# Mutations in a minibinder against a Corynebacterium massiliense YciI family protein

The binder covers an exposed strand near the C-terminus of the target, the loop leading into it and parts of the neighbouring helices. This surface mixes open backbone, small hydrophobic patches and several arginines. The target is a YciI family protein from Corynebacterium massiliense, possibly one domain of it, and the binder has 81 residues.

Target sequence: MTYFVVSYSYRADNPRLDALLSQHDAYVRELASAGHIVAAGPLTDSAGGTLIIVKLPADTSAADTPAGVLELLADDPLIKAGVVTQRCVRRWEPAQL

Starting binder sequence: MKVELPPKPPGATETFEAGDYTVTVTYAIIIDEDGIRQYAVIADFELPDEVRVYNVYYEDPSEAEAALEELARIIEEVANQ

Folding the sequences together gives this model.
Amino acid sequence: MTYFVVSYSYRADNPRLDALLSQHDAYVRELASAGHIVAAGPLTDSAGGTLIIVKLPADTSAADTPAGVLELLADDPLIKAGVVTQRCVRRWEPAQL
Amino acid sequence: MKVELPPKPPGATETFEAGDYTVTVTYAIIIDEDGIRQYAVIADFELPDEVRVYNVYYEDPSEAEAALEELARIIEEVANQ
């Protein structure tokens, strides 16, 4: 398994953000049902944003890459609505706890 | 090196090498949640284990085109170091 930490940043104070976050939650739950999401949720500090932990099979090079994670998440309602100003995808090796 | 801007919408994408980065620039039209046309400048800065994507949206296409020109200058500067 290959793991990635994904973060989104938003445009400041969008009045539609709560509704878009509800649509985003439904989208993430569907991907979690497919086995691709380990955890997801809002960052609650003043900067805000969203954190998503992605898990992919360690297989062919295109799918288990940062760019492959962007493609996996491309239909996210938050992305499609244009409220996300920055995305960061980073490869991550979780410790066994 | 010489950086050429993407063609105007719809959806041109150009890829550049700049230092250790692969940089992909997209110029596109999208319709936002309110149905408003936005001119999107999207820049992907990719390393083997990381990608950062910046999305900037403009209602005025001349502002988007100015942003593309500035981005091209930045990419050229990085690539020529």

All structures and effects on binding here are computed, reflecting a prediction model's assessment of the interface rather than any measurement.

At the start, the binder's fifth strand runs alongside the target's strand. Binder residues Asp49, Val51, Val53 and Asn55 make backbone hydrogen bonds with target residues Arg91, Val89, Arg87 and Thr85, respectively. Each candidate below mutates the parent sequence, meaning the best binder so far, and is compared with it.

## Asp34 to Glu and Asp49 to Asn

Changing two loop residues, Asp34 to Glu and Asp49 to Asn, leaves predicted binding about the same. Asp34 forms a salt bridge with target Arg16, whereas Glu only grazes that residue and Pro15. Asn49 keeps the backbone bond to target Arg91 and replaces the salt bridge there with a hydrogen bond. Neither ion pair seems essential, and the parent stays.

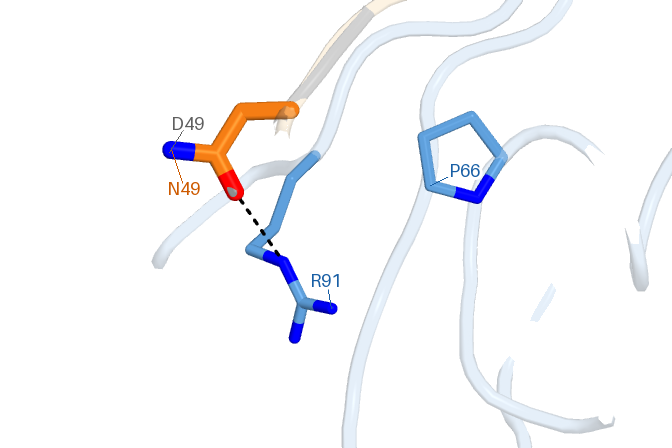
Asp49 to Asn beside target Pro66 and Arg91, with the old side chain gray, the new one orange and target residues blue. These views use one predicted model apiece and draw its polar contacts as dashes; the text goes by what most predictions agree on, which may be fewer bonds.

## Glu33 to Tyr and Ser62 to Ala

Glu33 to Tyr in the third strand, with Ser62 to Ala in the helix, gives a predicted gain. Glu33 rests against target Arg16 and Leu20. Tyr reaches target Arg11, Asn14, Arg16 and Val83 and makes a backbone hydrogen bond with Ala81, while binder Asp32 gains a salt bridge to target Arg11. Position 62 has no lasting target contact, so the broad aromatic ring is the likelier cause, though it is not tested alone. Both mutations are carried forward.

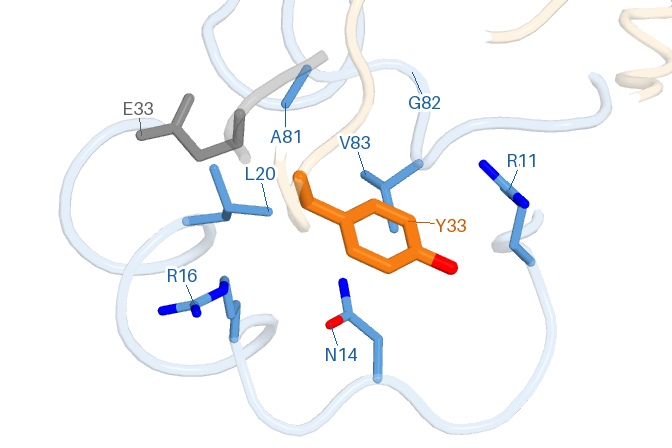
Glu33 to Tyr among target Arg11, Asn14, Arg16, Leu20, Ala81 and Val83.

## Pro48 to Glu and Asn55 to Asp

With Pro48 to Glu in a loop and Asn55 to Asp in the fifth strand, no clear change is predicted. Either residue at 48 only brushes target Pro66. Asp55 retains its hold on target Thr85 and adds a salt bridge to Arg87, while binder Tyr57 loses contact with target Arg11. The added ion pair brings no evident net benefit, and neither mutation is kept.

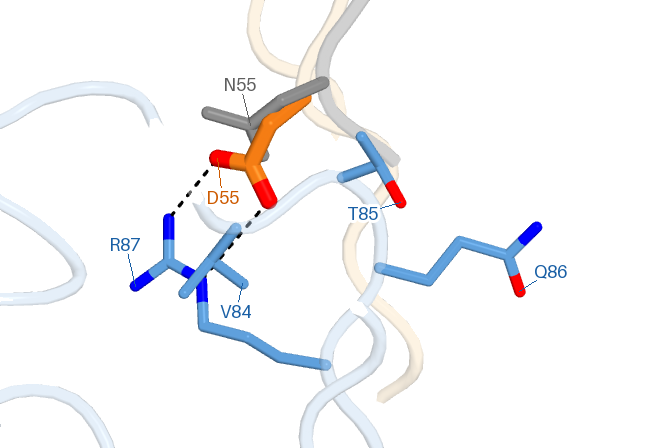
Asn55 to Asp alongside target Val84, Thr85, Gln86 and Arg87.

## Tyr33 to Arg and Arg52 to Lys

The candidate with Tyr33 to Arg and Arg52 to Lys is expected to be a much weaker binder. In the fifth strand, Lys52 lies against target Cys88 just as Arg does. Arg33, however, touches only target Ala81, giving up the ring's wide footprint. Binder Asp32 also loses its salt bridge, and Tyr57 its hydrogen bond to the backbone of target Val84. A positive side chain probably suits this arginine-flanked patch poorly. The parent stands.

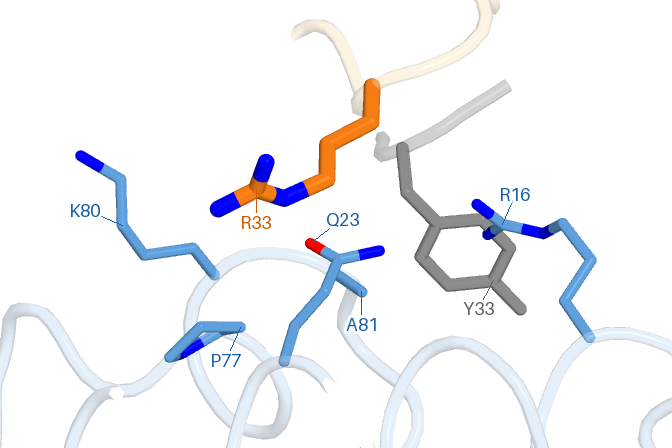
Tyr33 to Arg near target Arg16, Gln23, Pro77, Lys80 and Ala81, with the old binder superposed on the new pose.

## Glu50 to Lys and Tyr54 to Arg

Two fifth-strand mutations, Glu50 to Lys and Tyr54 to Arg, make little predicted difference. Lys50 still lies against target Arg90, despite their like charges, and touches Cys88, which binder Arg52 releases. Arg54 only skims target Thr85 and Gln86, where Tyr sits against Gln86. Position 50 apparently need not be acidic, but the candidate is not adopted.

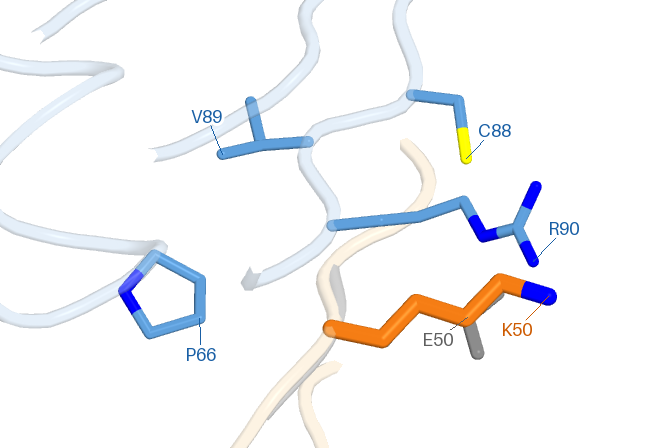
Glu50 to Lys beside target Pro66, Cys88, Val89 and Arg90.

## Glu46 to Asn and Glu50 to Asp

Pairing Glu46 to Asn, in the fourth strand, with Glu50 to Asp produces a large predicted loss. Position 46 gives up only a faint contact with target Ala67. The shorter Asp50 merely grazes target Arg90 and its neighbours, and binder Arg52 now sits close to that like-charged arginine. Since Lys is tolerated at 50, length may matter more than charge. Both mutations are dropped.

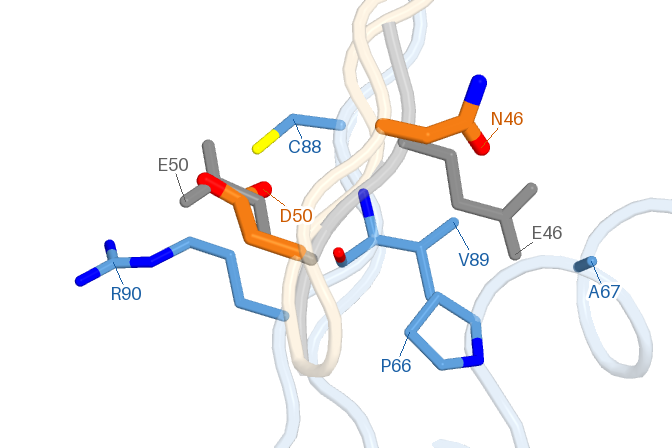
Glu50 to Asp and Glu46 to Asn near target Pro66, Ala67, Cys88, Val89 and Arg90.

## Pro6 to Glu, Lys8 to Arg and Asp32 to Glu

Pro6 to Glu and Lys8 to Arg in the N-terminal loop, plus Asp32 to Glu in the third strand, yield a predicted gain. None of the new residues holds a target contact, and position 32 loses its salt bridge to target Arg11. Binder Tyr33 shifts from target Asn14 and Val83 toward Leu20, trading its backbone bond with Ala81 for a hydrogen bond to Gln23. Binder Ile31 meets target Gly82. This reseating may explain the gain, though no single mutation can be credited. All three enter the parent sequence.

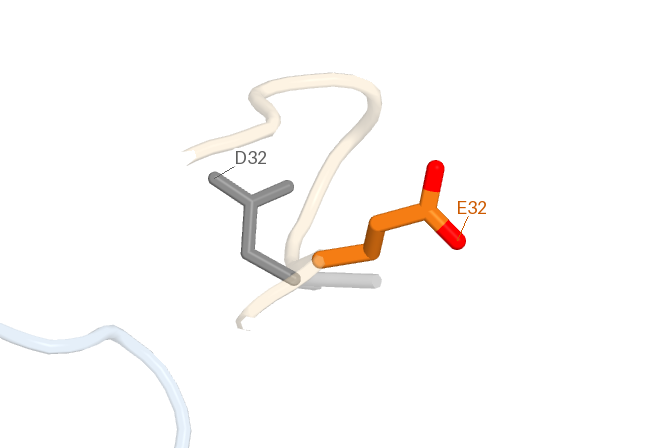
Asp32 to Glu, with the old binder superposed on the new pose and no target residue near enough to draw.

## Glu46 to Leu, Glu50 to Asp and Val53 to Leu

Combining Glu46 to Leu, Glu50 to Asp and Val53 to Leu is expected to weaken binding greatly. The contacts do not explain it: position 46 stays clear of the target, Asp50 still touches target Arg90, and Leu53 keeps Val's contacts with target Leu70 and Arg87. Both Asp and Leu favor strand geometry less than the residues they replace at 50 and 53, which may unsettle the paired strand. The parent is retained.

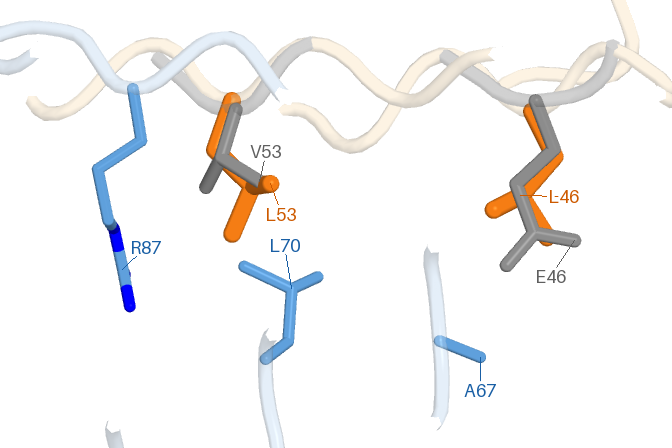
Val53 to Leu and Glu46 to Leu near target Ala67, Leu70 and Arg87.

## Tyr33 to Leu and Tyr57 to Phe

Mutating Tyr33 to Leu and Tyr57 to Phe brings a predicted loss. Leu33 keeps only target Ala81, losing Leu20, Lys80 and the hydrogen bond to Gln23. In the fifth strand, Phe57 still covers target Gly82, Val84 and Thr85, but loses Arg11 and, lacking a hydroxyl, the bond to the Val84 backbone. Binder Asn55 picks up that bond, while Ile36 leaves target Arg16. Either mutation could be responsible, and both tyrosines stay.

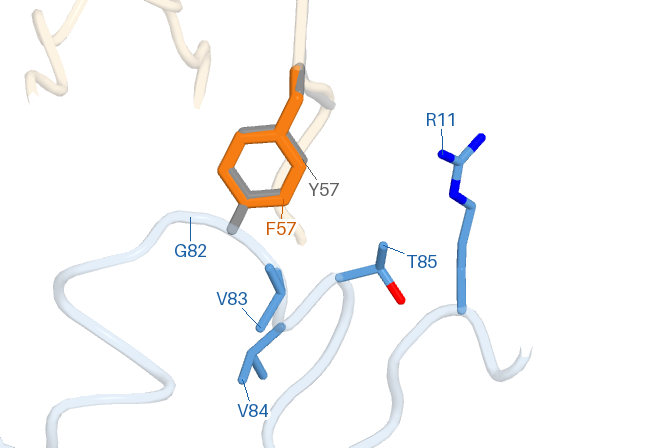
Tyr57 to Phe against target Arg11, Gly82, Val83, Val84 and Thr85.

## Asp49 to Asn, Arg52 to Glu and Tyr57 to Glu

A weaker binder is expected from Asp49 to Asn, Arg52 to Glu and Tyr57 to Glu. Asn49 loses the salt bridge to target Arg91, a change tolerated earlier, and Glu52 gains contacts with target Gln86 and Cys88. Glu57 scarcely reaches the loop that Tyr covers, and binder Gln38 loses its bond to the backbone of target Ala81. The missing ring is a plausible cause, and the candidate is set aside.

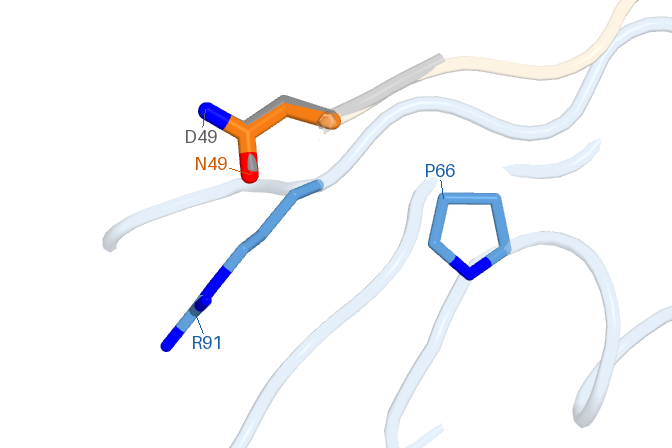
Asp49 to Asn next to target Pro66 and Arg91.

## Val3 to Ile, Thr13 to Glu and Asn55 to Ser

Val3 to Ile, Thr13 to Glu and Asn55 to Ser leave predicted binding essentially level. The first two, in the N-terminal loop and first strand, do not engage the target. Ser55 loses the close fit against target Thr85 but keeps the backbone hydrogen bond, suggesting that the main chain does most of the work here. The parent is unchanged.

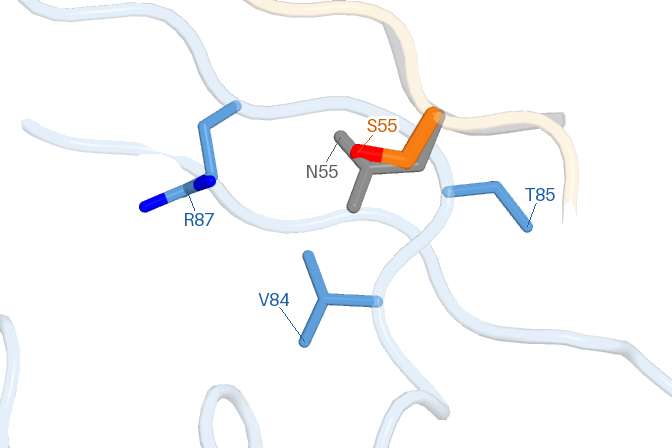
Asn55 to Ser beside target Val84, Thr85 and Arg87.

## Gln38 to Glu and Arg73 to Glu

For Gln38 to Glu in the fourth strand and Arg73 to Glu in the helix, the prediction hardly moves. Gln38 hydrogen bonds to target Arg11 and the backbone of Ala81 and Gly82. Glu cannot donate such bonds and instead forms a salt bridge with Arg11, apparently an even trade. Position 73 is off the interface. Neither mutation is carried forward.

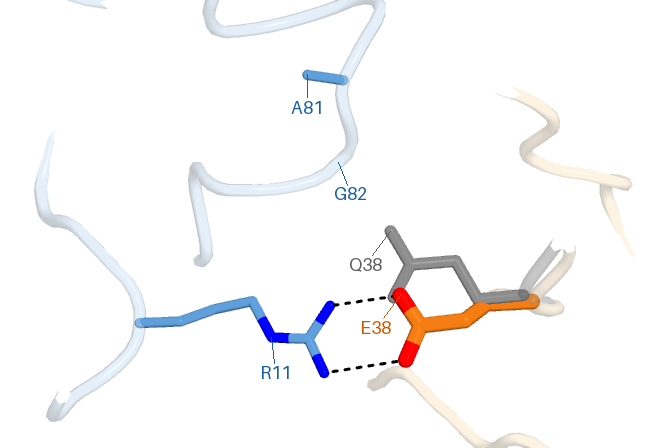
Gln38 to Glu facing target Arg11, Ala81 and Gly82.

## Ile31 to Val and Tyr33 to Trp

In the third strand, Ile31 to Val and Tyr33 to Trp give a predicted tie with the parent, which stays. The smaller Val31 loosens the contact with target Gly82. Trp33 loses the hydrogen bond to target Gln23 but covers Leu20, Pro77, Lys80 and Ala81. Given the candidates with Leu and Arg at 33, a broad ring seems more important than that particular bond.

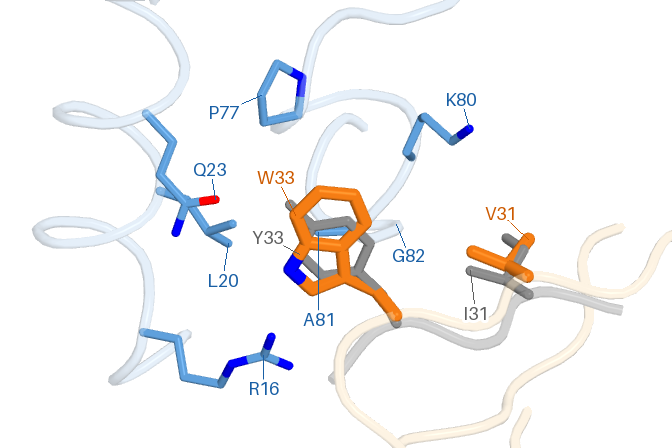
Tyr33 to Trp and Ile31 to Val near target Leu20, Gln23, Pro77, Lys80, Ala81 and Gly82.

## Ile30 to Phe and Phe45 to Leu

Ile30 to Phe and Phe45 to Leu, in the third and fourth strands, are expected to make a stronger binder. Neither position engages the target before or after, and binder Asp49 even loses its salt bridge to target Arg91. The contacts offer no explanation, though altered packing within the binder might support its binding face better. This candidate becomes the parent sequence.

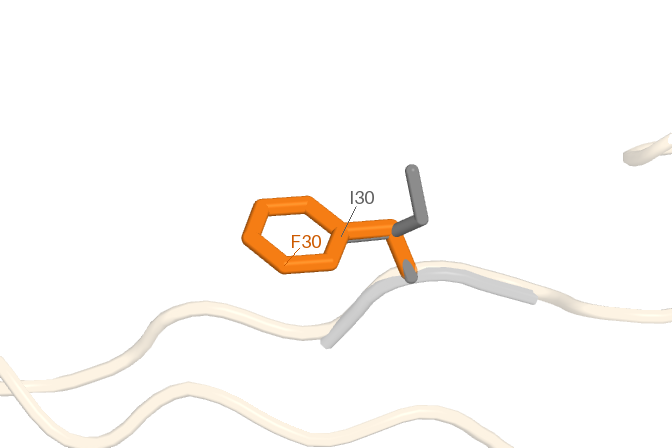
Ile30 to Phe, with no target residue close enough to be shown.

## Ile31 to Val, Glu50 to Asp and Tyr57 to Asn

Together, Ile31 to Val, Glu50 to Asp and Tyr57 to Asn cause a large predicted loss. Val31 leaves target Gly82, and Asp50 only brushes target Arg90. Asn57 offers a hydrogen bond to the Gly82 backbone in place of the ring's broad contact, and binder Gln38 loses its bonds to target Arg11 and Ala81. Loosening both ends of the paired strand may account for the size of the drop. The parent stays.

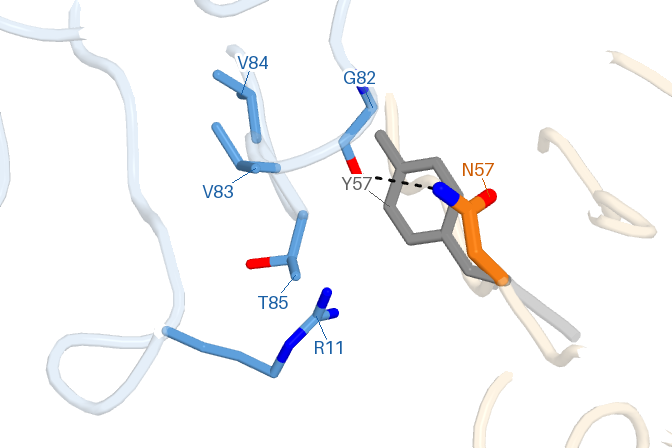
Tyr57 to Asn beside target Arg11, Gly82, Val83, Val84 and Thr85.

## Glu50 to Asp and Arg52 to Ser

Shortening Glu50 to Asp and Arg52 to Ser results in a predicted loss. The contacts reveal little: Asp50 still meets target Arg90, Ser52 is as marginal as Arg against target Arg87 and Cys88, and binder Tyr54 gains a hydrogen bond to target Gln86. Asp50 again accompanies a loss, perhaps because it suits a strand poorly, but it is never tested alone. Neither mutation is kept.

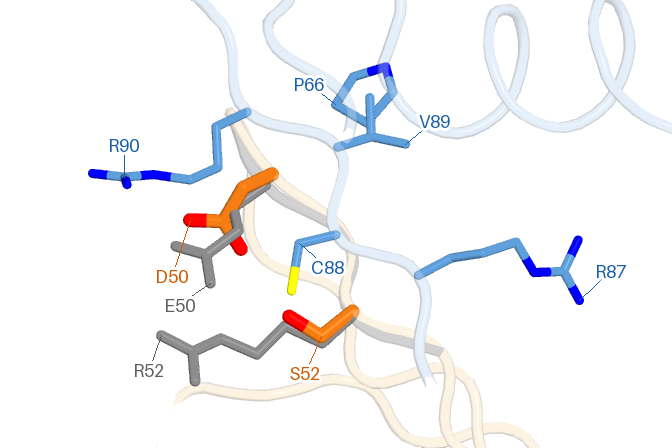
Glu50 to Asp and Arg52 to Ser along target Arg87, Cys88, Val89 and Arg90.

## Pro48 to Ile, Asp49 to Trp and Val53 to Tyr

With Pro48 to Ile, Asp49 to Trp and Val53 to Tyr, the candidate is expected to be a far weaker binder. Ile48 remains peripheral, and Trp49 adds contact with target Phe4 while holding Arg91. Tyr53 keeps target Arg87 but loses Leu70, suggesting that the ring does not fit where Val sits. Binder Ile31 and Asn55 also lose their close fit with target Gly82 and Thr85, respectively. The candidate is discarded.

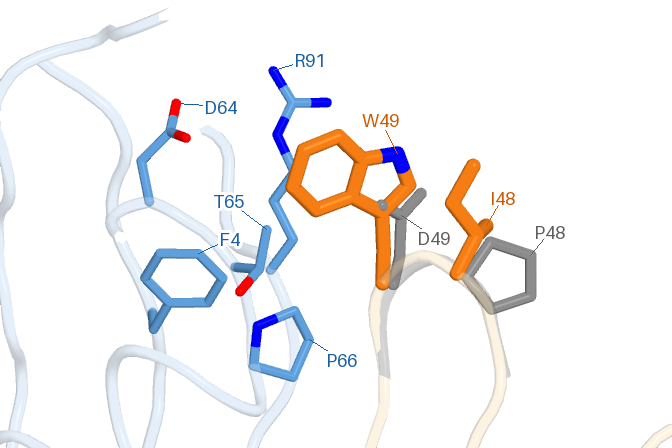
Asp49 to Trp and Pro48 to Ile near target Phe4, Asp64, Thr65, Pro66 and Arg91.

## Ile31 to Leu, Gln38 to Glu and Tyr57 to Thr

The combination of Ile31 to Leu, Gln38 to Glu and Tyr57 to Thr is a predicted loss. Leu31 only skims target Gly82, and Glu38 repeats its earlier trade for a salt bridge to target Arg11. Thr57 hydrogen bonds to Arg11 but no longer covers the target's loop. New contacts from binder Asp34, Asp49 and Asn55 apparently do not compensate, so the parent remains.

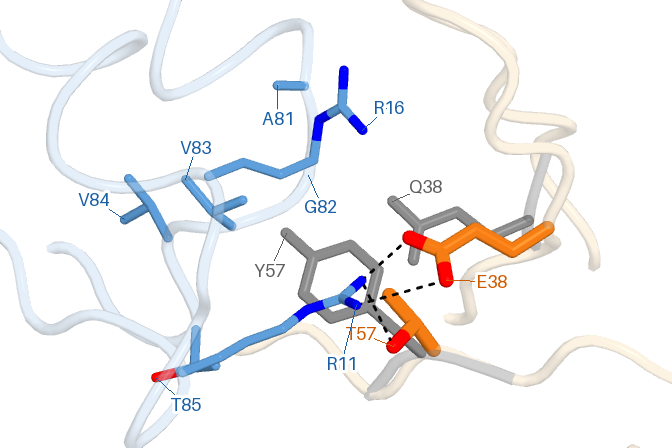
Tyr57 to Thr and Gln38 to Glu around target Arg11, Ala81, Gly82, Val84 and Thr85.

## Ile31 to Leu, Gln38 to Glu and Tyr57 to His

Ile31 to Leu, Gln38 to Glu and Tyr57 to His are expected to give a weaker binder. Leu31 loses touch with the target, and Glu38 pairs with target Arg11. His57 reaches Arg11 and Gly82, but its smaller ring misses Val84 and Thr85. Binder Tyr33 also loses target Leu20, Gln23 and Lys80, suggesting that these neighbouring contacts depend on one another. The parent is kept.

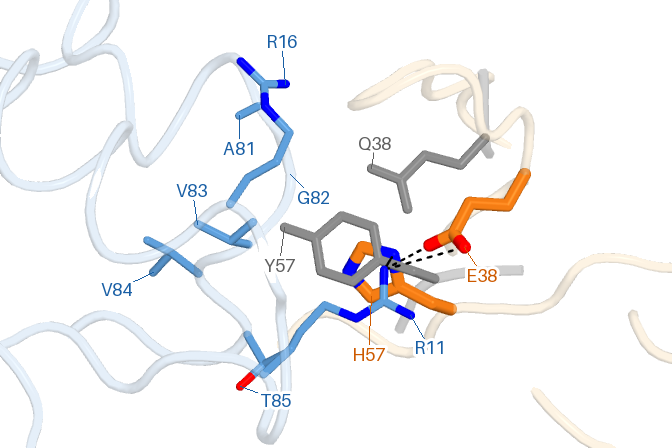
Tyr57 to His and Gln38 to Glu around target Arg11, Ala81, Gly82, Val84 and Thr85.

## The resulting design and what the target wants

The best design carries Pro6 to Glu, Lys8 to Arg, Ile30 to Phe, Asp32 to Glu, Glu33 to Tyr, Phe45 to Leu and Ser62 to Ala. It shows a large predicted gain over the start, and its interface is modelled with confidence.

Final binder sequence: MKVELEPRPPGATETFEAGDYTVTVTYAIFIEYDGIRQYAVIADLELPDEVRVYNVYYEDPAEAEAALEELARIIEEVANQ

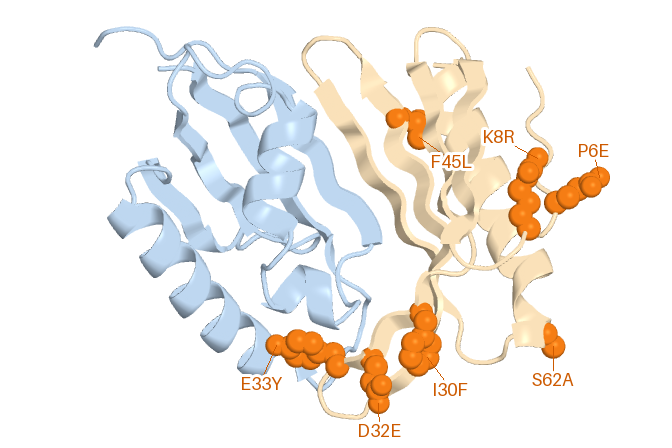
The whole final complex, with the target pale blue, the binder pale orange and side chains that differ from the start as orange spheres.

The predictions favor a binder that pairs its backbone with target Thr85 to Arg91 through positions 49, 51, 53 and 55. Compact valines at 51 and 53 meet target Leu70. Position 50 appears to want a long side chain, Glu or Lys, against target Arg90, while 55 accepts Asn, Asp or Ser.

Beside that strand, the predictions favor Tyr or Trp at 33, over target Leu20, Lys80 and Ala81, and Tyr at 57, spanning target Arg11 and the stretch from Gly82 to Thr85. Binder Ile31 and Gln38 support this region, and Ile36 meets target Arg16. Positions away from the interface also seem to matter, for reasons the contacts leave open.

The mutations to avoid are Asp at 50, larger residues at 53, Leu or Arg at 33, and the tested replacements for Tyr57. All accompany predicted losses, although always alongside other mutations. Despite the target's many arginines, the predictions favor backbone pairing and aromatic coverage over added salt bridges.